Editing a nanobody against a Chitinophaga sigma-70 region 2 protein

The target is an RNA polymerase sigma-70 region 2 domain-containing protein from Chitinophaga, possibly just one domain of it.

Target sequence: MNCKTNDKLSPIEKDIIIIPGDLKAFENFVDTYQERIFAAIARLSGEESVCILEKITIDVFVELWQQKVQFIQERSIGILIYKTCLRHTLLYLRQHGFEERIQQLKDILPCKEPFSVLENL

Starting nanobody, numbered sequentially along the chain like the target: QVQLQESGGGLVEAGGSLRLSCLGSGLKSSLGAAGWFRQAPGKEREFVASITWSGLFINYADSVKGRFTISRDNAKNTVYLQMSSLKPEDTAVYYCAGLVGLRLLVWGQGTQVTVSS

The two are predicted to dock like this:
Amino acid sequence: MNCKTNDKLSPIEKDIIIIPGDLKAFENFVDTYQERIFAAIARLSGEESVCILEKITIDVFVELWQQKVQFIQERSIGILIYKTCLRHTLLYLRQHGFEERIQQLKDILPCKEPFSVLENL
Amino acid sequence: QVQLQESGGGLVEAGGSLRLSCLGSGLKSSLGAAGWFRQAPGKEREFVASITWSGLFINYADSVKGRFTISRDNAKNTVYLQMSSLKPEDTAVYYCAGLVGLRLLVWGQGTQVTVSS
Repeated sequence: MNCKTNDKLSPIEKDIIIIPGDLKAFENFVDTYQERIFAAIARLSGEESVCILEKITIDVFVELWQQKVQFIQERSIGILIYKTCLRHTLLYLRQHGFEERIQQLKDILPCKEPFSVLENL
Repeated sequence: QVQLQESGGGLVEAGGSLRLSCLGSGLKSSLGAAGWFRQAPGKEREFVASITWSGLFINYADSVKGRFTISRDNAKNTVYLQMSSLKPEDTAVYYCAGLVGLRLLVWGQGTQVTVSS
């Protein structure tokens, strides 16, 4: 089987990108926001490992799509994406003991709501 | 090469419990977002449960909510599915799947779960 699908996706995998719904629409969403989300996570986390940044990025996309981001009004989507990136970054930082970075972000960023994710650990 | 290996399947009576494990190998770091799927004979594969790499966001199919619990241990590169209150309808081959890139999904070979009445 020499399947030359985009990025090794198979017919079985179409239905199960851990993300229900229209696979093509999800791929378009990834194409549109991947660079911005990856960059935001890098800036927020201070993390240098591409492998780690990619895993956090994947988590953000999984949450956004499972929360049906495709039905959110365009002017609200940027705020949702930013808050989602921050929540996942904060969880990563807490889970790995980067408390100094969490405090730096608290000191700099005006939005407090995403920090509540740390209270439910 | 990244590989996923399921274990923990078997035969169990209705009302019983099983714990499935999915071990990742060939990874430079832990598996990303992951999930469990199942396929009964003659039926299409269906989603069972998913968990993000961080564990922050978990989702279940309606048919298993309250009975199944997904979890993970990233230090062991393992994802678990604790199945309780099993029903004959849960009989299927269970597959683990995980994202190792945004569009790169890796599958295990499956483990058979058979629930007898």

All structures and binding changes here are a computer model's predictions, not measurements.

The first step is L104G, in the nanobody's CDR3 loop, and predicted affinity falls. Neither leucine nor glycine holds a lasting contact with the target, so the contacts don't explain the drop. Glycine may leave the loop more flexible, but that is a guess. The starting design remains the parent, meaning the best design so far, on which each step is built and against which it is judged.

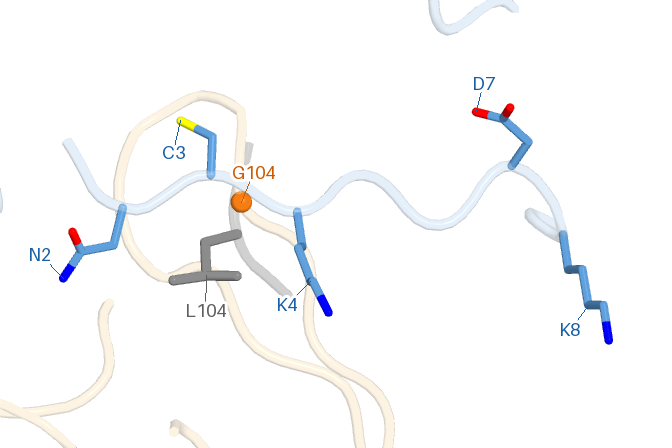
L104G, with the old side chain in gray, the new one in orange and target residues, including K4, D7 and K8, in blue. In every panel, a dashed line is a polar contact in that particular model; the text goes by what most predictions agree on, which may be fewer bonds.

Next comes L99W + G101S, both in CDR3, and predicted affinity rises. Leucine at 99 rests against the target's I58. Tryptophan keeps that contact and also reaches the target's I12 and F26, a greasy patch that suits a broad aromatic ring. Position 101 only grazes the target's E54 and I58, whether it is glycine or serine, while the nanobody's neighboring L102 gains a backbone hydrogen bond to E54. The tryptophan is the more visible change, but the edits arrive together and the credit can't be divided. Both are carried forward in the new parent.

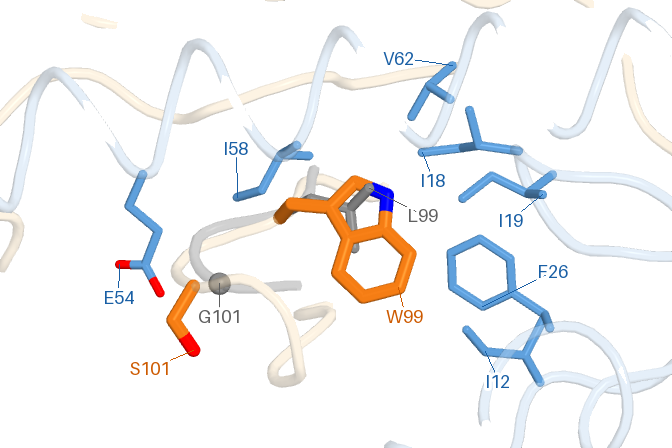
L99W + G101S, with target residues including I12, F26, E54 and I58.

With A33R, in CDR1, predicted affinity falls sharply. The parent's alanine sits at the edge of contact with the target's I18, I58, D59 and V62. The model cannot place the arginine variant reliably, so there are no new contacts to read. An acid is close by, but the other neighbors are hydrophobic, and a long, charged side chain probably has too little room among them. Alanine stays.

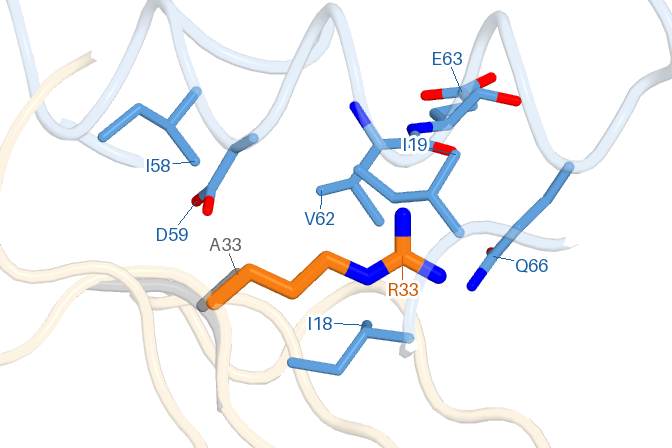
A33R, laid onto the parent's pose, with target residues including I18, I58, D59 and V62.

L102N, in CDR3, lowers predicted affinity. The leucine nestles among the target's V30, Q34, I58 and F61, and its backbone bonds to the target's E54. Asparagine makes a hydrogen bond to Q34 and still touches I58, but it gives up V30, F61 and the backbone bond. The nanobody's framework residue F37 also loses contact with the target's I16. The two side chains are similar in size, which suggests that this pocket values nonpolar surface more than an added hydrogen bond. The parent keeps its leucine.

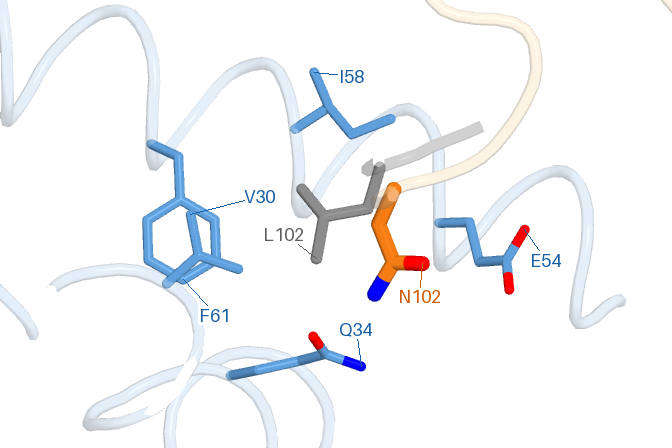
L102N, with the target's V30, Q34, E54, I58 and F61.

Predicted affinity is essentially unchanged by G35L, in CDR1. The glycine just brushes the target's I18, and the leucine forms no consistent contact with the target at all. The extra bulk seems to be accommodated without adding anything to the interface, and the edit is not kept.

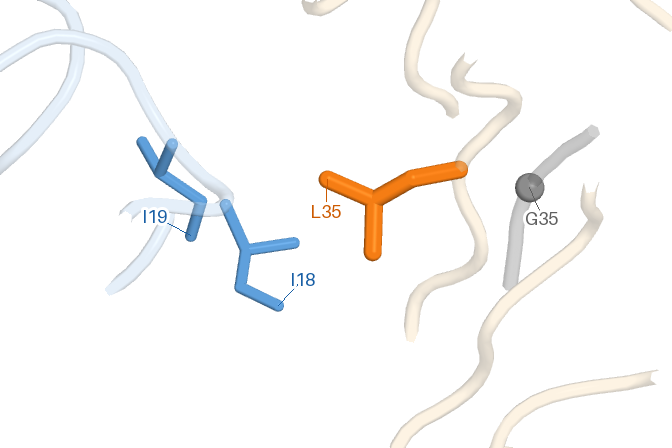
G35L, with the target's I18 and I19.

The following step pairs a CDR2 edit with a CDR3 edit, F57R + S101A, and predicted affinity falls. The phenylalanine lies against the target's E63. Arginine might look like a natural partner for that acid, yet it only leans on E63, with no salt bridge. Alanine at 101 skims the target's E54 and I58 just as serine does. The nanobody also shifts on the target, and its F37 comes away from the target's I16. Either edit could be responsible, and both are dropped.

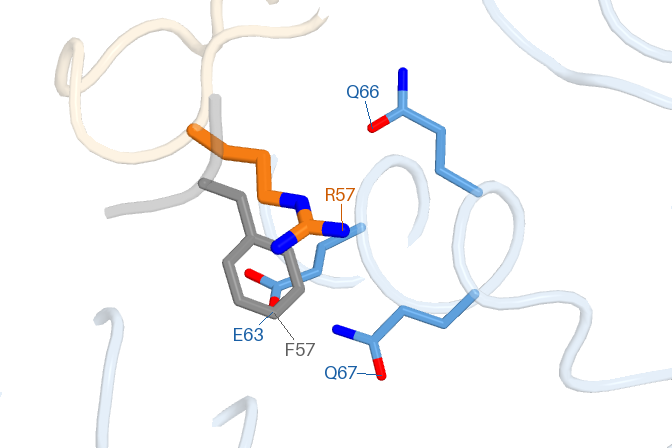
F57R, with the target's E63, Q66 and Q67.

S54D, in CDR2, raises predicted affinity. The serine makes backbone hydrogen bonds to the target's D59 and Q95, adds a further hydrogen bond to D59 and touches the target's L91. Aspartate keeps the backbone bonds and the L91 contact, but trades the extra D59 bond for one to the target's H88. Elsewhere, the nanobody's A33 settles against the target's V62, while its F37 loses the target's I16.

The edit puts a negative charge close to the target's negative D59, which would ordinarily count against it. A carboxylate is a good hydrogen-bond partner for histidine, though, and the link to H88 plausibly outweighs the repulsion. This design becomes the parent, carrying S54D along with L99W + G101S.

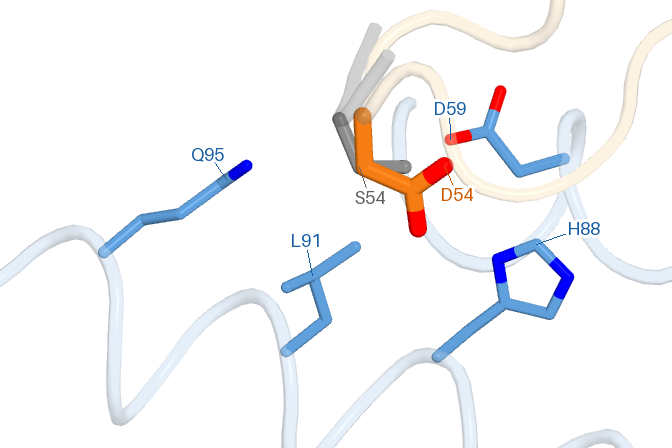
S54D, with the target's D59, H88, L91 and Q95.

Two positions away in CDR2, T52K brings a steep fall in predicted affinity. In the parent, threonine fits against the target's D59 and H88. Lysine touches only D59 and forms no salt bridge with it. The whole nanobody moves: its A33 leaves the target's V62, its D54 leaves L91, and its L56 trades R87 for Q95. The likely trouble is length, with lysine disturbing a close fit that the compact threonine allows. The edit is discarded.

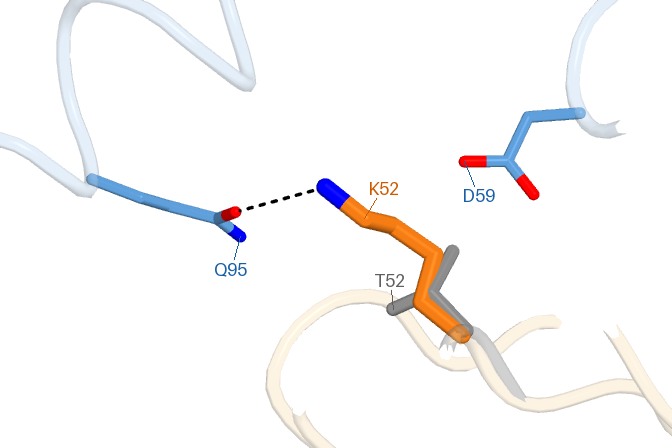
T52K, with the parent laid onto the new pose and the target's D59 and Q95 drawn.

V106T, in CDR3, leaves predicted affinity about where it was. Threonine has much the same shape as valine, with a hydroxyl in place of a methyl, and neither engages the target in any sustained way. The parent is unchanged.

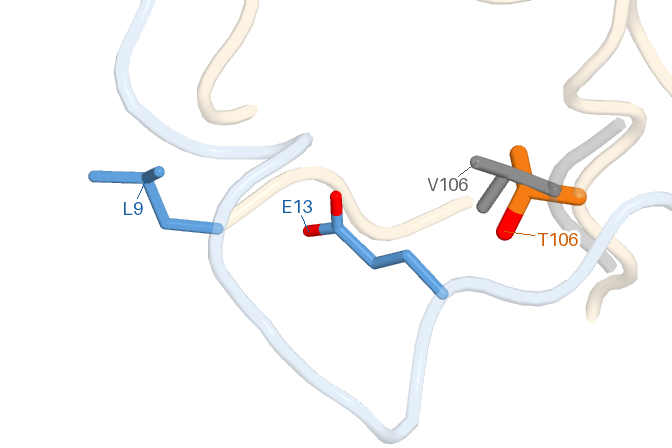
V106T, with the target's L9 and E13.

For L31Y + R103Q, in CDR1 and CDR3, predicted affinity drops a long way. The parent's L31 has only a glancing contact with the target's K55, while its R103 forms a salt bridge with the target's D31 and a hydrogen bond to Q34. The variant has no trustworthy modelled complex. Neutral glutamine cannot make that salt bridge, which is one plausible cause, but the bulkier tyrosine could also upset CDR1. This step can't separate the two, and neither is kept.

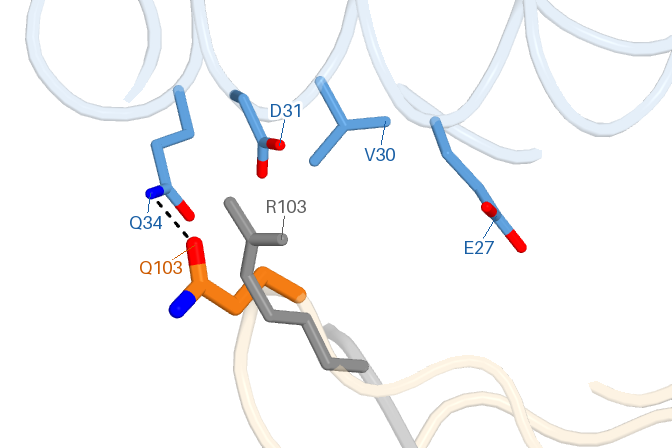
R103Q, with the target's E27, V30, D31 and Q34.

The next edit is S29F, in CDR1, and predicted affinity falls heavily. The serine hydrogen-bonds to the target's K55. Phenylalanine has no hydroxyl to offer a lysine and needs far more space, and the model finds no convincing arrangement for the variant. The lost bond, crowding or both may be to blame. Serine stays.

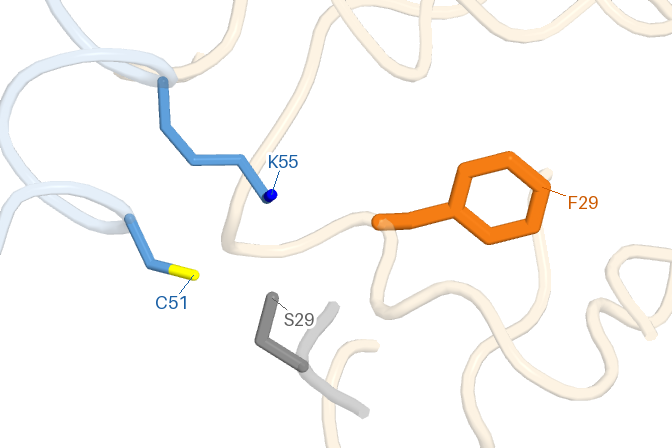
S29F, laid onto the parent's pose, with the target's C51 and K55.

V100M, in CDR3, makes no real difference to predicted affinity. Valine and methionine alike make only faint contact with the target's K55, so the longer side chain finds nothing new to hold. The nanobody's F37 loses its contact with the target's I18, with no evident cost. The parent keeps valine.

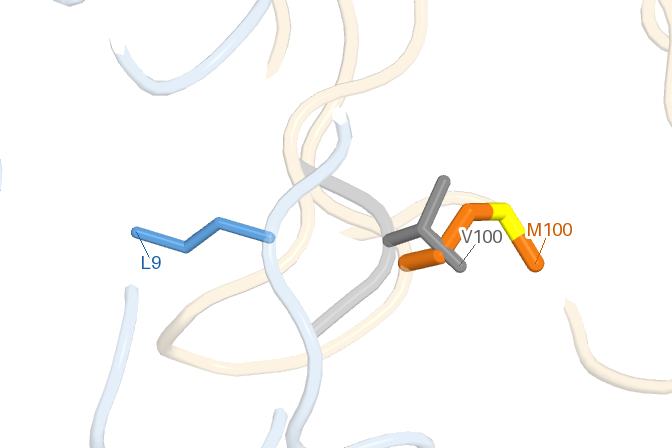
V100M, with the target's L9.

Back in CDR2, D54L lowers predicted affinity. Leucine preserves the backbone bonds to the target's D59 and Q95, still touches L91 and adds Y92. It also removes the like-charge pairing with D59, and the nanobody's L102 and W107 pick up contacts with the target's E54 and I17, respectively. But the hydrogen bond to the target's H88 is gone, the nanobody's T52 lets go of H88 too, and its A33 parts from the target's V62. Since aspartate comes out ahead of both serine and leucine, engaging H88 appears to matter more than avoiding the repulsion or adding hydrophobic contact. D54 is retained.

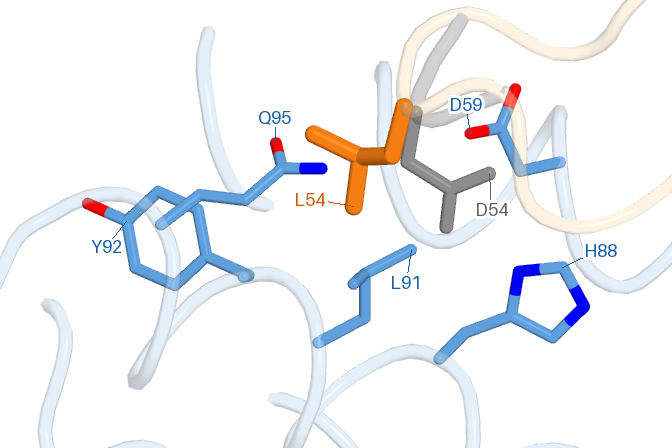
D54L, with the target's D59, H88, L91, Y92 and Q95.

With D54E + L56Y, both in CDR2, predicted affinity falls steeply. Glutamate keeps the charge and the backbone bonds, but its longer side chain lies against the target's Q95 and misses H88 and L91. At 56, leucine is surrounded by the target's R87, H88, L91 and V117, whereas tyrosine keeps only L91 and turns to Q95 and L121. The nanobody's T52 loses H88 as well, so three CDR2 contacts with that histidine disappear together. New contacts from the nanobody's W53 to the target's I52, and from its L102 to the target's E54, don't compensate. Either larger side chain could be at fault, and the parent stands.

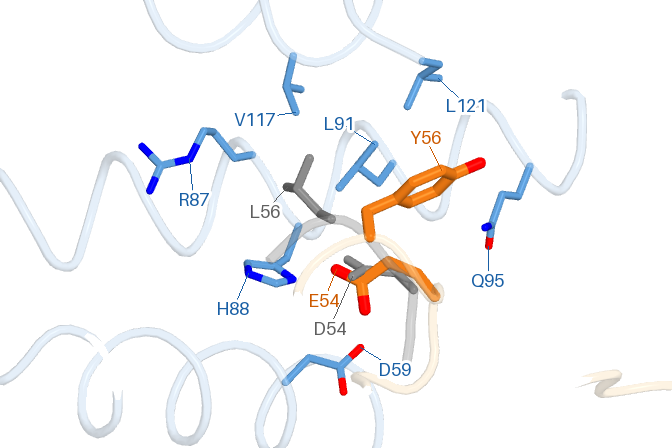
D54E + L56Y, with target residues including R87, H88, L91, Q95, V117 and L121.

L56N changes that CDR2 leucine alone, and predicted affinity falls. Asparagine holds on to the target's L91 but loses R87, H88 and V117, and gains no hydrogen bond in exchange. Together with the tyrosine variant, this suggests a site that favors a medium-sized, nonpolar side chain able to reach all these neighbors at once. Leucine stays.

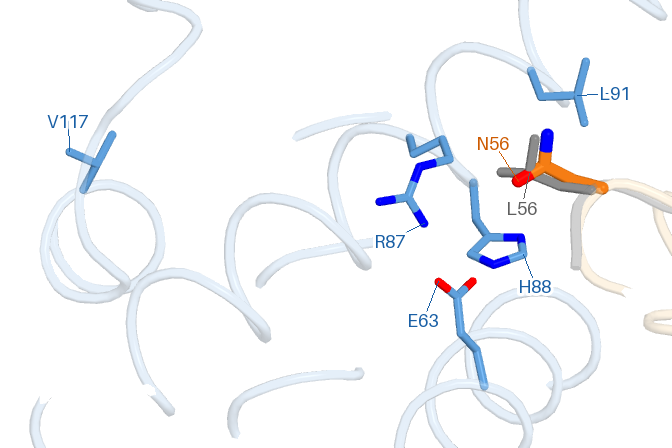
L56N, with target residues including R87, H88, L91 and V117.

Predicted affinity holds roughly level with S30T, in CDR1. This position hydrogen-bonds to the target's K55 through the backbone, and threonine does so just as serine does. The added methyl appears to be tolerated without contributing, and the edit is not carried forward.

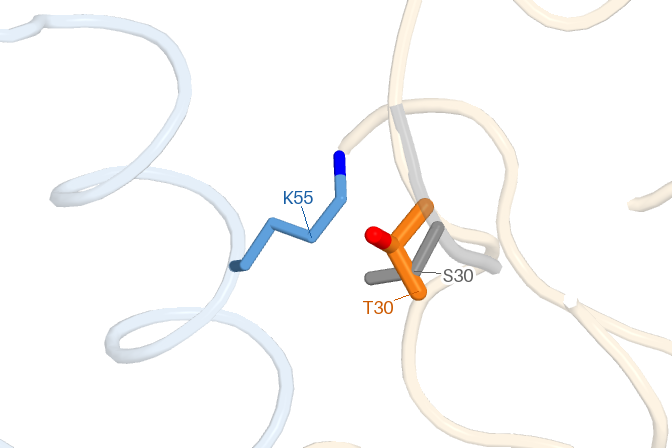
S30T, with the target's K55.

L102Y, in CDR3, sends predicted affinity far down. The leucine's contacts with the target's V30, Q34, I58 and F61 can't be compared with the tyrosine's, because the variant's placement is too uncertain. A long, rigid ring tipped with a hydroxyl may simply not fit. With asparagine also doing worse here, the pocket seems selective for both size and nonpolar character, and the parent keeps L102.

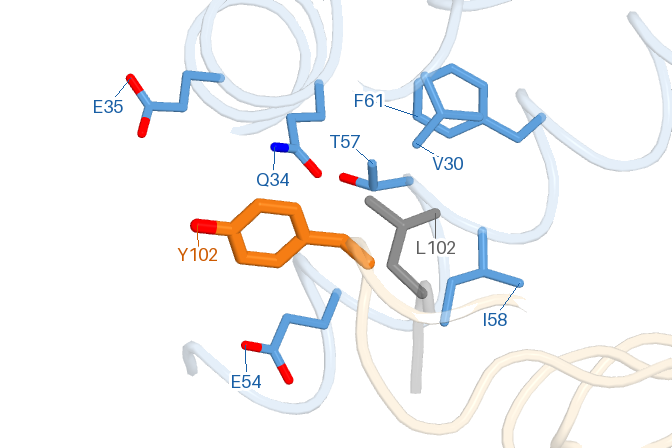
L102Y, with target residues including V30, Q34, I58 and F61.

L31E + W53T, in CDR1 and CDR2, produces a large fall in predicted affinity. Glutamate at 31 forms a salt bridge with the target's K55, which leucine hardly reaches. Threonine at 53 keeps the backbone bond to the target's D59 and adds another hydrogen bond to it, but loses the tryptophan's contacts with K55 and Y92.

The nanobody shifts, and its S29 and S30 both lose their bonds to the target's K55. Its W99 exchanges the target's F26 for I19, while its L102 and R103 gain the target's T57 and V30, respectively. The new polar bonds seem a poor trade for the large ring and the original hold on K55, though neither edit can be blamed alone. Both are dropped.

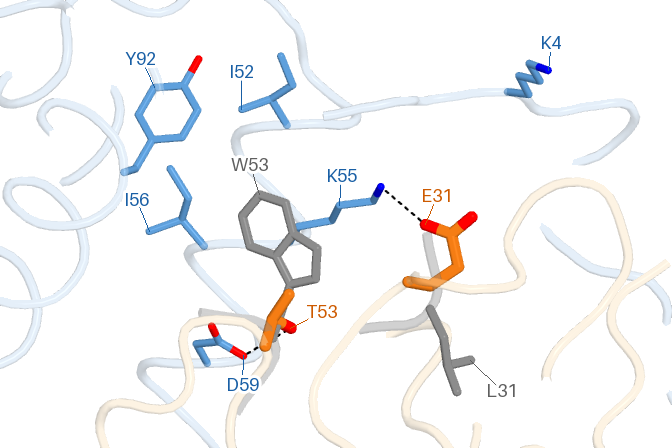
L31E + W53T, with target residues including K55, D59 and Y92.

The best design overall is the starting nanobody with S54D + L99W + G101S. Its predicted affinity is far higher than at the start, and the model is confident in its interface.

Final sequence: QVQLQESGGGLVEAGGSLRLSCLGSGLKSSLGAAGWFRQAPGKEREFVASITWDGLFINYADSVKGRFTISRDNAKNTVYLQMSSLKPEDTAVYYCAGWVSLRLLVWGQGTQVTVSS

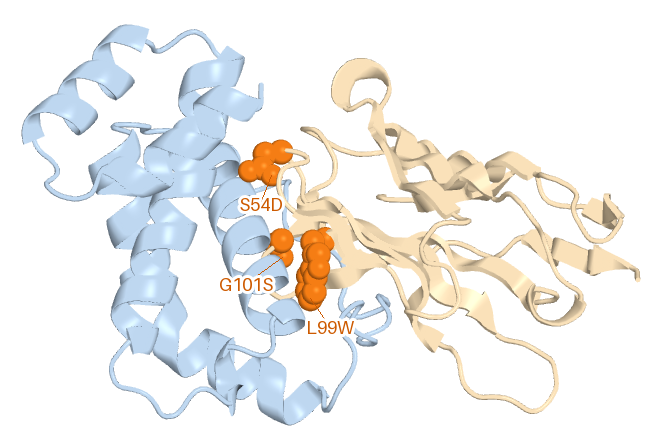
The whole final complex, with the target in pale blue, the nanobody in pale orange and the side chains that differ from the start as orange spheres.

Against this target, the predictions favor a nanobody whose CDR3 covers the hydrophobic surface around the target's I58. That means leucine at 102, in the pocket lined by the target's V30 and F61, and tryptophan at 99, reaching the target's F26, although W99 is only tested alongside S101. Arginine at 103 supplies a salt bridge to the target's D31, and is likewise only changed as part of a pair.

In CDR2, the predictions favor a close fit around the target's D59 and H88: compact threonine at 52, a short acid at 54 to hydrogen-bond with the histidine, and leucine at 56. The aromatic W53 and F57 also seem worth keeping, though neither is edited alone. In CDR1, they favor small residues, with serine at 29 bonding to the target's K55, serine or threonine at 30, and alanine at 33. Positions 35, 100 and 106 accept the substitutions tried with little predicted effect.

The edits to avoid, by these predictions, are bulky side chains at 29, 33, 52 and 102, asparagine in place of the leucines at 56 and 102, and glycine at 104. Adding a positive charge just because a target acid is nearby does not pay off here either: a side chain's size and reach seem to count for at least as much as its charge.